Designing an antibody Fv against a Caballeronia DUF1488 protein

A loop lysine, with a tyrosine next to it and a helix nearby, marks the binding site on this target, a DUF1488 family protein from Caballeronia.

Target sequence: MSADQRGVTFVLASKYGSVECTILRATLEACFWLPPNADDAKTLKIFHDGADRIQAIALRKLLAHPAARLELTTADFLRG

Starting antibody: VH: QVQLVESGPGRVKPSQTLSLTCTVSGDSIIGGNNQWNWIRQPAGKELEWIGRIYFKGETGYNPSLKSRVTISVDRSKNEFSLTLNSVTAADTAVYFCGREGGHGFPDYWGQGTLVTVSS VL: AIQMTQSPSTLSASVGDRVTITCRASQDIYGFLAWYQQKPGKAPKLLIYDTSTLQSGVPTRFSGSGSGTEFTLTISSLQPDDFASYYCQQAVSEDTFGRGTKVEIK

Predicted starting complex, target first:
Amino acid sequence: MSADQRGVTFVLASKYGSVECTILRATLEACFWLPPNADDAKTLKIFHDGADRIQAIALRKLLAHPAARLELTTADFLRG
Amino acid sequence: QVQLVESGPGRVKPSQTLSLTCTVSGDSIIGGNNQWNWIRQPAGKELEWIGRIYFKGETGYNPSLKSRVTISVDRSKNEFSLTLNSVTAADTAVYFCGREGGHGFPDYWGQGTLVTVSS
Amino acid sequence: AIQMTQSPSTLSASVGDRVTITCRASQDIYGFLAWYQQKPGKAPKLLIYDTSTLQSGVPTRFSGSGSGTEFTLTISSLQPDDFASYYCQQAVSEDTFGRGTKVEIK
């Protein structure tokens, strides 16, 4: 698991094997209260605080559209 | 309308190989977003998931059967198959094939085929 | 592996009764839980997926609830067609079914 300017990249364990996932920085800012200029340490802390929800949403996206890699955007966390 | 039909011998001798085929109509095994499962049920017992083949031909198997099971696909016939090696009486069961939709659960099932392992 | 504990194993009920069946997972399954009905000699029929979403064509007397590790199937008023076995299944990892609950006539 790593943080950079794009976001946080992590491995999702699933019934389809291990899948590389990235949650975008913009998604963490919009949906998880990440400050706009947060350093990598703060970004990883915000990711860890939301990890259960992030994993559940990633798994739902994977089940709907199987892929070797996933990118989690703000659209994936919106509710109508 | 999606339909799945299991076929294969109804009886297999102990130590031999059980082979079953699921023929799919109304959907394509390769190129779709659906996953394809084998599940079995011994008489009066619980359902047991055997394994899955999903897009690009990747497979996952129940750990208790993994050493003996292979699932494969024939794209030209739109079929997927189960091979179970070294069978015993414990492998006597009704075998179902199933399509797993985007929600992650088998929603279309074949009628099932009974396989009896006996001399 | 995620273990699914289903209870009761057998339930006797009368037409019109409210029936409740429980499934417990050994770890959080994030609501990825389905319920199936199976009659003798038939394939299982999907009733509910994602905890509470009714499959098309399933009567509204069937409902599902729960979160985390504990989930419930409820039949609000049992009908003659509902005497069957019921199974839960999780979809987070390798698929695991509950052992089933047989609902039989009292």

All structures and binding changes here come from computer prediction, not laboratory measurement. Numbering is sequential along each chain. Antibody residues are labelled heavy or light, and unlabelled residues belong to the target.

In the starting design, target K15 forms salt bridges with heavy E100 and light D95, while Y16 lies against heavy Q35, heavy R52 and heavy Y54. Light Y30 and light F32 rest on the helix. Each variant is built on, and compared with, the best design so far, called the reference.

Variant 1. Problem: Heavy E58, in CDR-H2, has no steady contact with the target. What does reversing its charge with heavy E58R do? Solution: The mutation is predicted to strengthen binding and enters the reference. The arginine only grazes A68, so the benefit may come from removing a negative charge more than from any new contact.

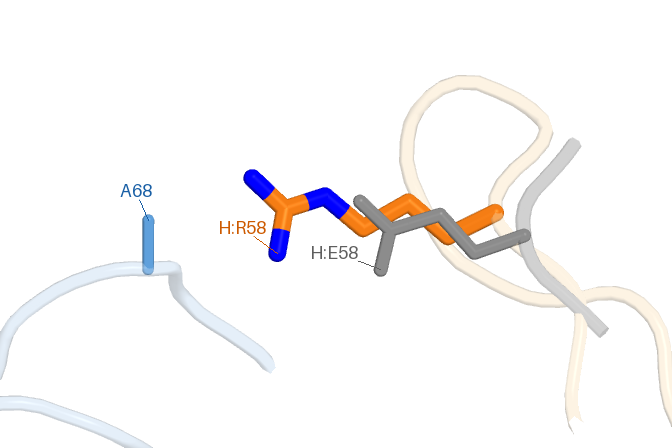
Heavy E58R near target A68, with the old side chain gray, the new one orange and the target's residues blue. These views use one predicted model apiece and draw its polar contacts as dashes; the text follows the consensus of the predictions, so the two can differ.

Variant 2. Problem: Heavy Y54, in CDR-H2, lies against Y16 and hydrogen-bonds to its backbone. Heavy E100, in CDR-H3, pairs with K15 and hydrogen-bonds to Y16. How does heavy Y54L + heavy E100N fare? Solution: It comes out far behind in the prediction, with no reliable placement on the target. Leucine cannot hydrogen-bond through its side chain and asparagine cannot form a salt bridge, so either mutation could be responsible.

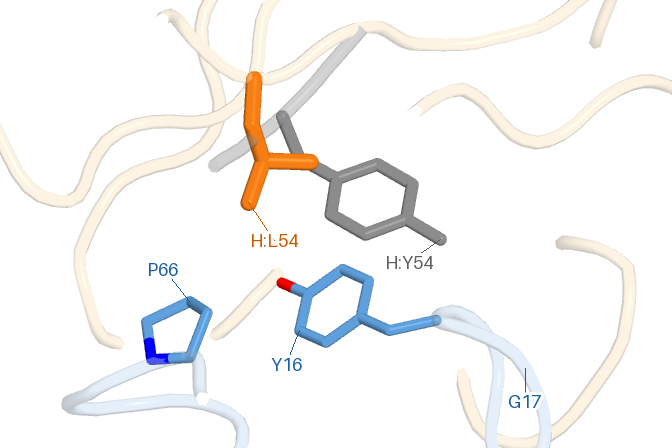
Heavy Y54L, overlaid on the earlier pose, with target Y16, G17 and P66.

Variant 3. Problem: Heavy F55, in CDR-H2, rests on P66 and A67. What follows from the larger ring of heavy F55W? Solution: This variant is expected to be a stronger binder and becomes the reference. The tryptophan itself holds no steady contact. Heavy Y54 leaves Y16 for P66, heavy N33 also meets P66, and light Y30 loses touch with L59. The gain seems indirect, perhaps from a resettling of the loops.

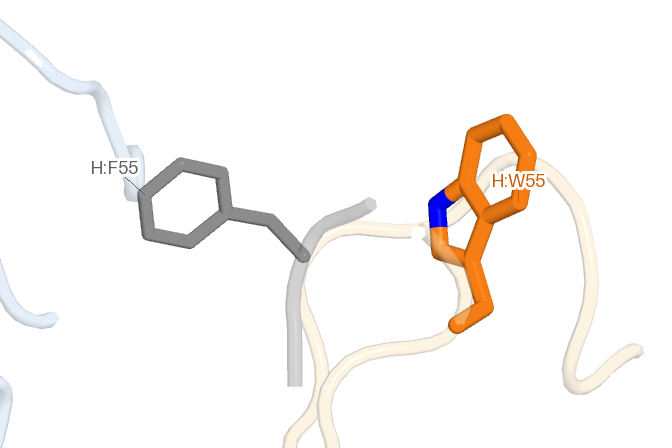
Heavy F55W, with the old binder laid onto the new pose and no target residue close enough to draw.

Variant 4. Problem: Heavy Q35, in CDR-H1, sits against Y16. What happens when heavy Q35E keeps the shape but adds a charge? Solution: Binding is predicted to weaken greatly, and no dependable complex emerges. A likely reason is the cost of burying an acid beside Y16, where heavy E100 already supplies one.

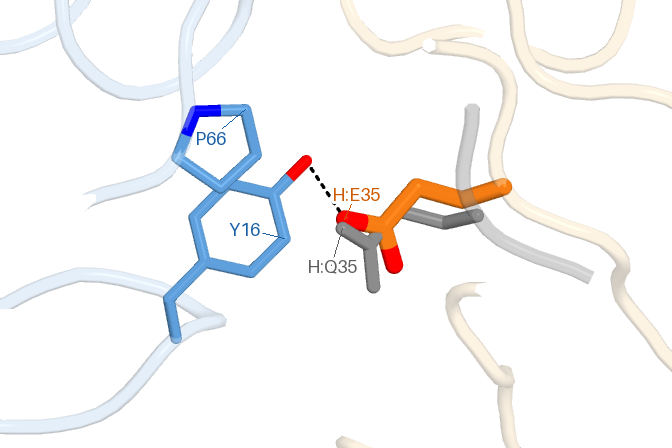
Heavy Q35E with target Y16 and P66.

Variant 5. Problem: Light A91, in CDR-L3, just brushes K15 and L63. What is the effect of light A91V? Solution: It is expected to reduce affinity sharply. The antibody cannot be placed with confidence, possibly because a branched side chain crowds the space around K15.

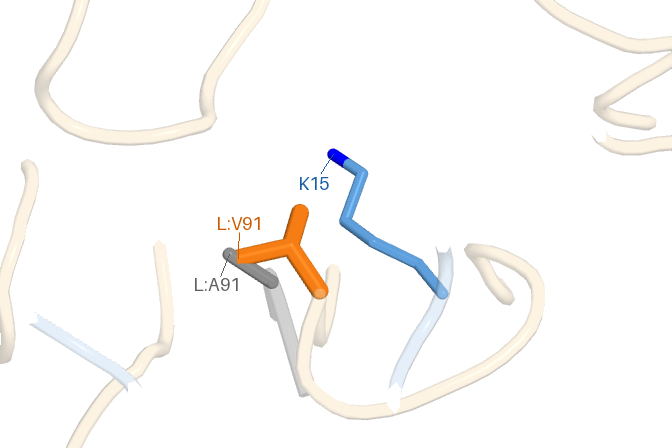
Light A91V beside target K15.

Variant 6. Problem: Light F32, in CDR-L1, covers L59, R60 and L63, while light S93, in CDR-L3, scarcely reaches K15. How does light F32N + light S93E compare? Solution: The pair is predicted to be very damaging and leaves the binding geometry uncertain. Asparagine probably covers the helix's leucines poorly, and glutamate adds to an already acidic loop, but their effects cannot be separated.

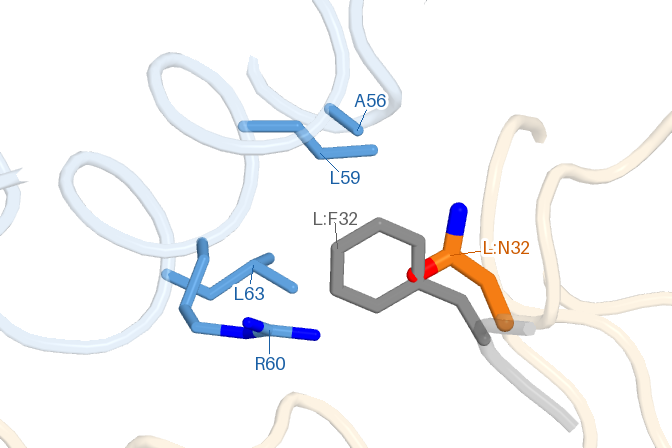
Light F32N, overlaid on the earlier pose, with target A56, L59, R60 and L63.

Variant 7. Problem: Heavy Y54 now leans on P66, and light F32 still covers L59, R60 and L63. What comes of heavy Y54R + light F32Y? Solution: A much weaker binder is expected, with no trustworthy pose. Arginine puts a charge where a ring meets proline, and tyrosine brings a hydroxyl to a largely nonpolar patch. Either might account for the loss.

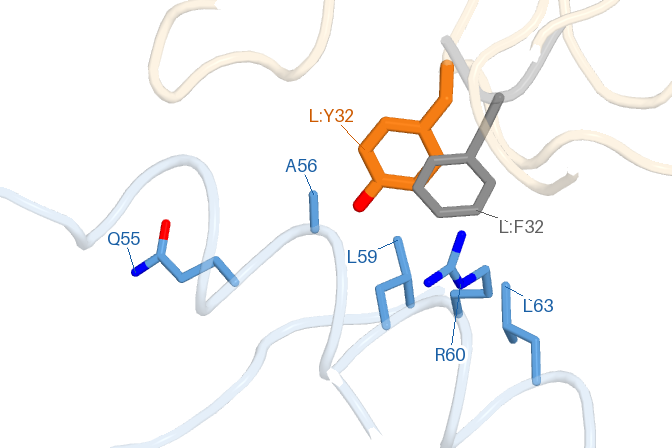
Light F32Y with target Q55, A56, L59, R60 and L63.

Variant 8. Problem: In the current reference, heavy R58 hydrogen-bonds to the backbone of Y16. What does heavy R58N change? Solution: The mutation is predicted to be tolerated, with binding about level, and the reference keeps arginine. Asparagine makes no lasting contact, which suggests that the hydrogen bond is dispensable and that being rid of the original glutamate matters more.

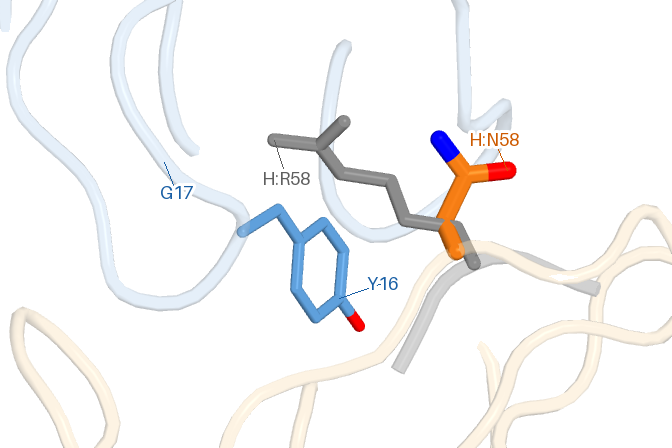
Heavy R58N near target Y16 and G17.

Variant 9. Problem: In CDR-H3, heavy G101 skims L63, and heavy G102 shares a backbone hydrogen bond with A64. How does adding small side chains through heavy G101A + heavy G102S turn out? Solution: The variant falls far behind in the prediction and finds no convincing fit. Glycine allows tight approaches and unusual backbone angles, and at least one of these positions probably needs that freedom.

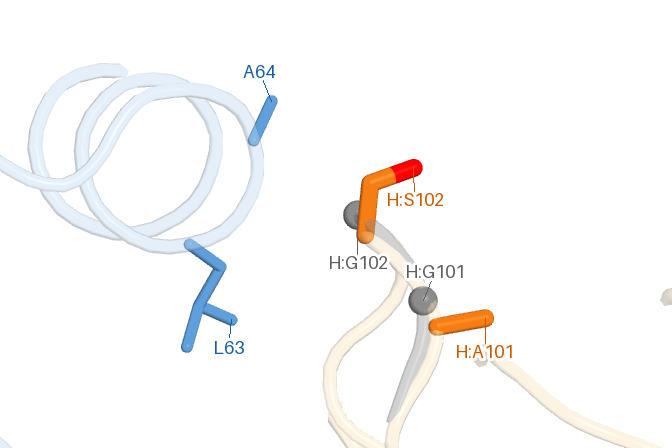
Heavy G101A + heavy G102S with target L63 and A64.

Variant 10. Problem: What if heavy G102H alone replaces the glycine bonded to A64, leaving its neighbour intact? Solution: Affinity is expected to drop steeply, and the pose is unresolved. Changing this position is therefore enough, perhaps because histidine cannot fit where the loop meets the end of the helix.

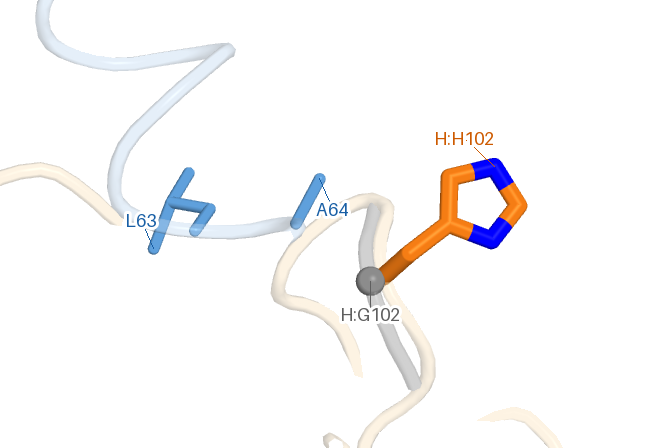
Heavy G102H beside target L63 and A64.

Variant 11. Problem: Heavy Y54H exchanges the tyrosine resting on P66 for another aromatic residue. What is the result? Solution: It is predicted to weaken binding severely, with no clear placement of the antibody. The smaller, more polar ring may cover proline less well. This also suggests that losing the tyrosine contributes in variants 2 and 7.

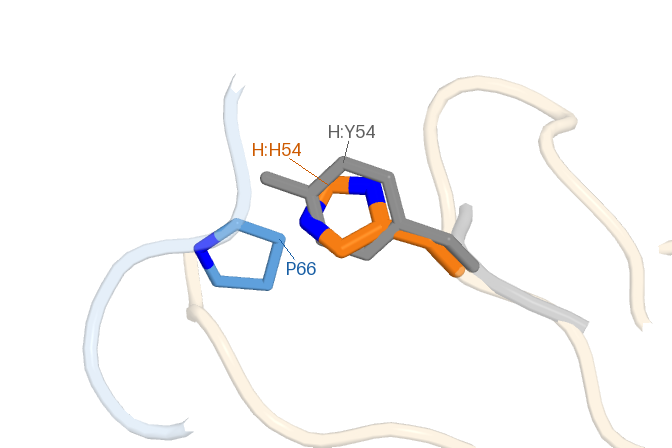
Heavy Y54H next to target P66.

Variant 12. Problem: Heavy N33, in CDR-H1, also lies against P66. Where does heavy N33K leave the design? Solution: It comes out behind in the prediction, though less drastically than variant 11. Lysine hardly touches P66, heavy Y54 returns from P66 to Y16, heavy W55 meets P66, and light V92 loses its contact with L59. The long, charged side chain seems to undo part of the rearrangement seen in variant 3.

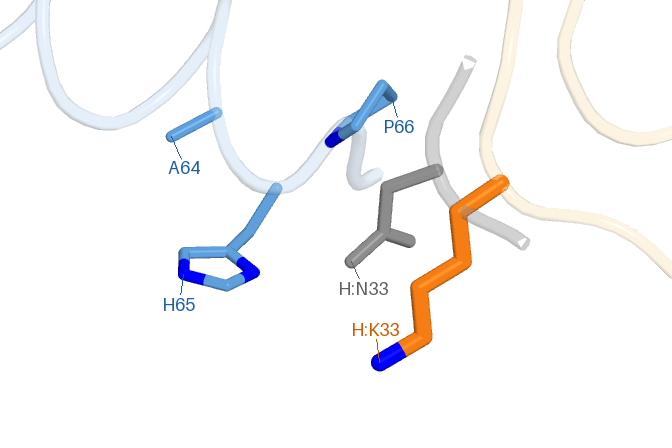
Heavy N33K with target A64, H65 and P66.

Variant 13. Problem: Heavy Y54 contacts P66, and light Y30, in CDR-L1, lies over D52 and A56. What does heavy Y54S + light Y30D do? Solution: The combination is expected to be a far weaker binder, and its contacts cannot be read reliably. Losing heavy Y54 may suffice, although the new aspartate could also repel D52.

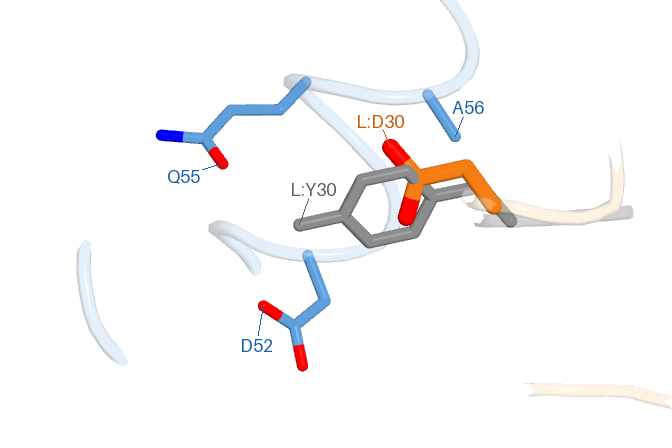
Light Y30D, overlaid on the earlier pose, with target D52, Q55 and A56.

Variant 14. Problem: Light E94, in CDR-L3, sits alongside K15. How does the design respond to light E94K? Solution: The reversal is predicted to be highly damaging, yielding no credible complex. A positive charge here probably repels K15 and disturbs the acidic surroundings that hold it.

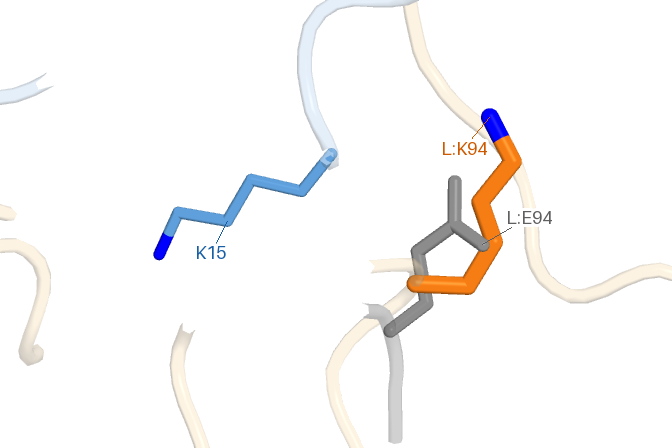
Light E94K beside target K15.

Variant 15. Problem: Heavy G102T puts a compact, branched residue at the backbone link to A64. How does it fare? Solution: A large reduction in affinity is expected, without a settled pose. Serine, histidine and threonine here all accompany large losses, so the position appears to need glycine's small size or flexibility.

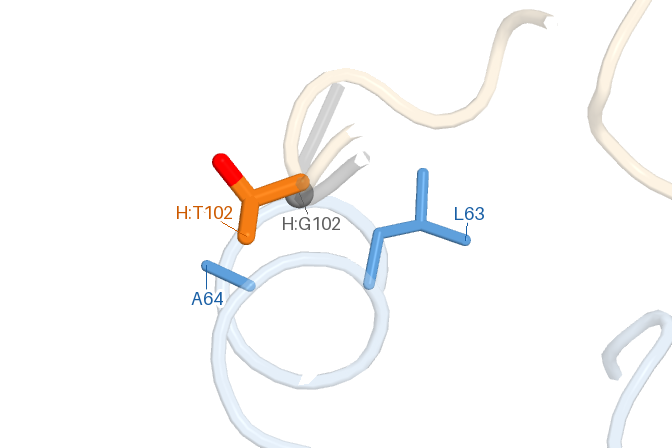
Heavy G102T with target L63 and A64.

Variant 16. Problem: Heavy G60, in CDR-H2, has no stable target contact, and light S93 only brushes K15. What happens with heavy G60Y + light S93L? Solution: The pair is expected to enhance affinity, and both mutations join the reference. The leucine settles against A13 and S14, while the tyrosine lightly touches K15 and G17. Added packing along this target loop plausibly helps, but neither mutation can be credited alone.

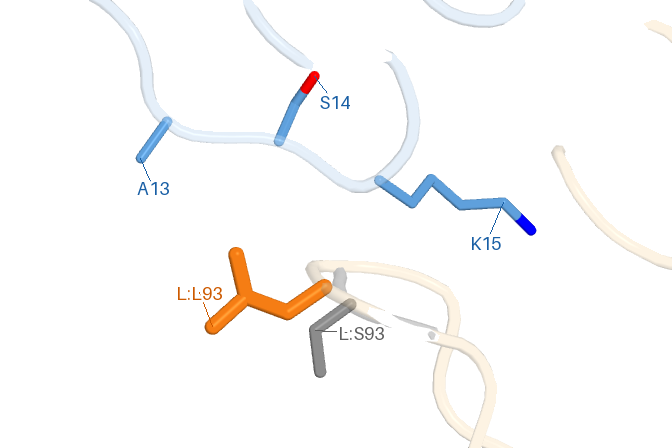
Light S93L with target A13, S14 and K15.

Variant 17. Problem: Heavy G101 grazes L63, and light Y30 rests on D52 and A56. What is the effect of heavy G101Y + light Y30I? Solution: It comes out about even in the prediction, so the reference stands. The new tyrosine has no steady contact, the isoleucine meets Q55 and A56, and light F32 also reaches A56. This packing may offset the loss of the hydrogen bond from heavy G102 to A64 and the salt bridge from light D50 to R60. The result also points to heavy G102S as the likelier cause in variant 9.

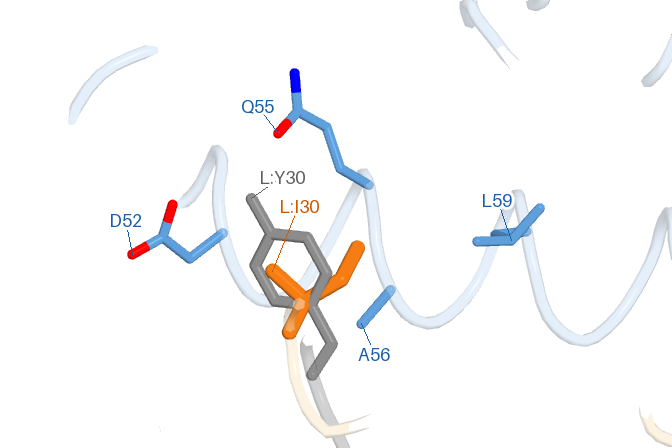
Light Y30I with target D52, Q55, A56 and L59.

Variant 18. Problem: Light V92, in CDR-L3, touches L59 and forms a backbone hydrogen bond with K15. What does light V92P bring? Solution: Binding is predicted to weaken greatly. Proline keeps both contacts and light Y30 gains one with Q55, but light L93 leaves A13 and S14, and heavy G102 loses its bond to A64. The rigid ring probably reshapes the loop at its neighbour's expense.

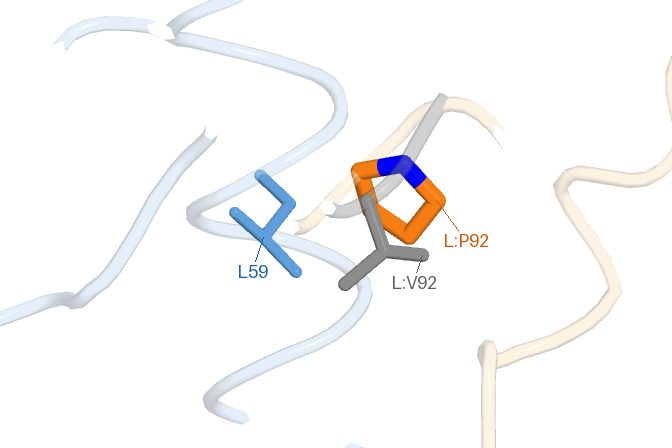
Light V92P beside target L59.

The best design overall is variant 16, which carries heavy F55W + heavy E58R + heavy G60Y + light S93L. It comes out far ahead of the starting antibody in the prediction, and its interface is modelled with moderate confidence.

Final antibody: VH: QVQLVESGPGRVKPSQTLSLTCTVSGDSIIGGNNQWNWIRQPAGKELEWIGRIYWKGRTYYNPSLKSRVTISVDRSKNEFSLTLNSVTAADTAVYFCGREGGHGFPDYWGQGTLVTVSS VL: AIQMTQSPSTLSASVGDRVTITCRASQDIYGFLAWYQQKPGKAPKLLIYDTSTLQSGVPTRFSGSGSGTEFTLTISSLQPDDFASYYCQQAVLEDTFGRGTKVEIK

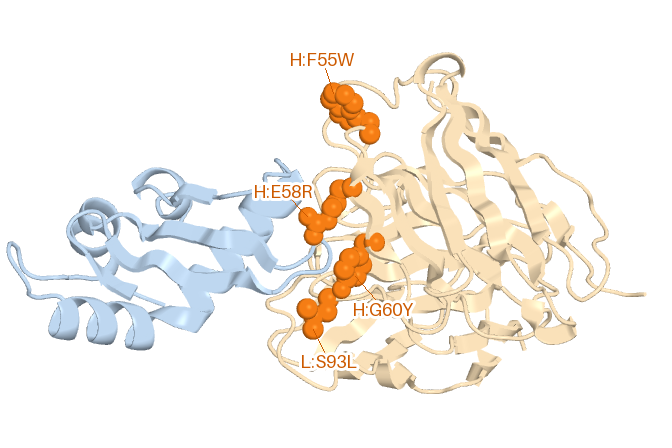
The final complex, with the target pale blue, the binder pale orange and side chains that differ from the start as orange spheres.

What does this target want from a binder? The predictions favor an acidic pocket for K15, with salt bridges from heavy E100 and light D95 and backbone hydrogen bonds from heavy G104 and light V92. Neutral heavy Q35 lies against Y16, and heavy R52 contacts both K15 and Y16. On the helix, they favor keeping phenylalanine at light 32 over L59 and L63, with tyrosine or possibly isoleucine at light 30. Light D50 pairs with R60, though that link appears replaceable. Around A64 and P66, they prefer glycine at heavy 102, tyrosine at heavy 54 and asparagine at heavy 33.

The predicted gains lie at the edges: tryptophan at heavy 55, a non-acidic residue at heavy 58, and tyrosine at heavy 60 together with leucine at light 93. The predictions argue against an acid at heavy 35, lysine at light 94 or heavy 33, added bulk at light 91 or heavy 102, and proline at light 92.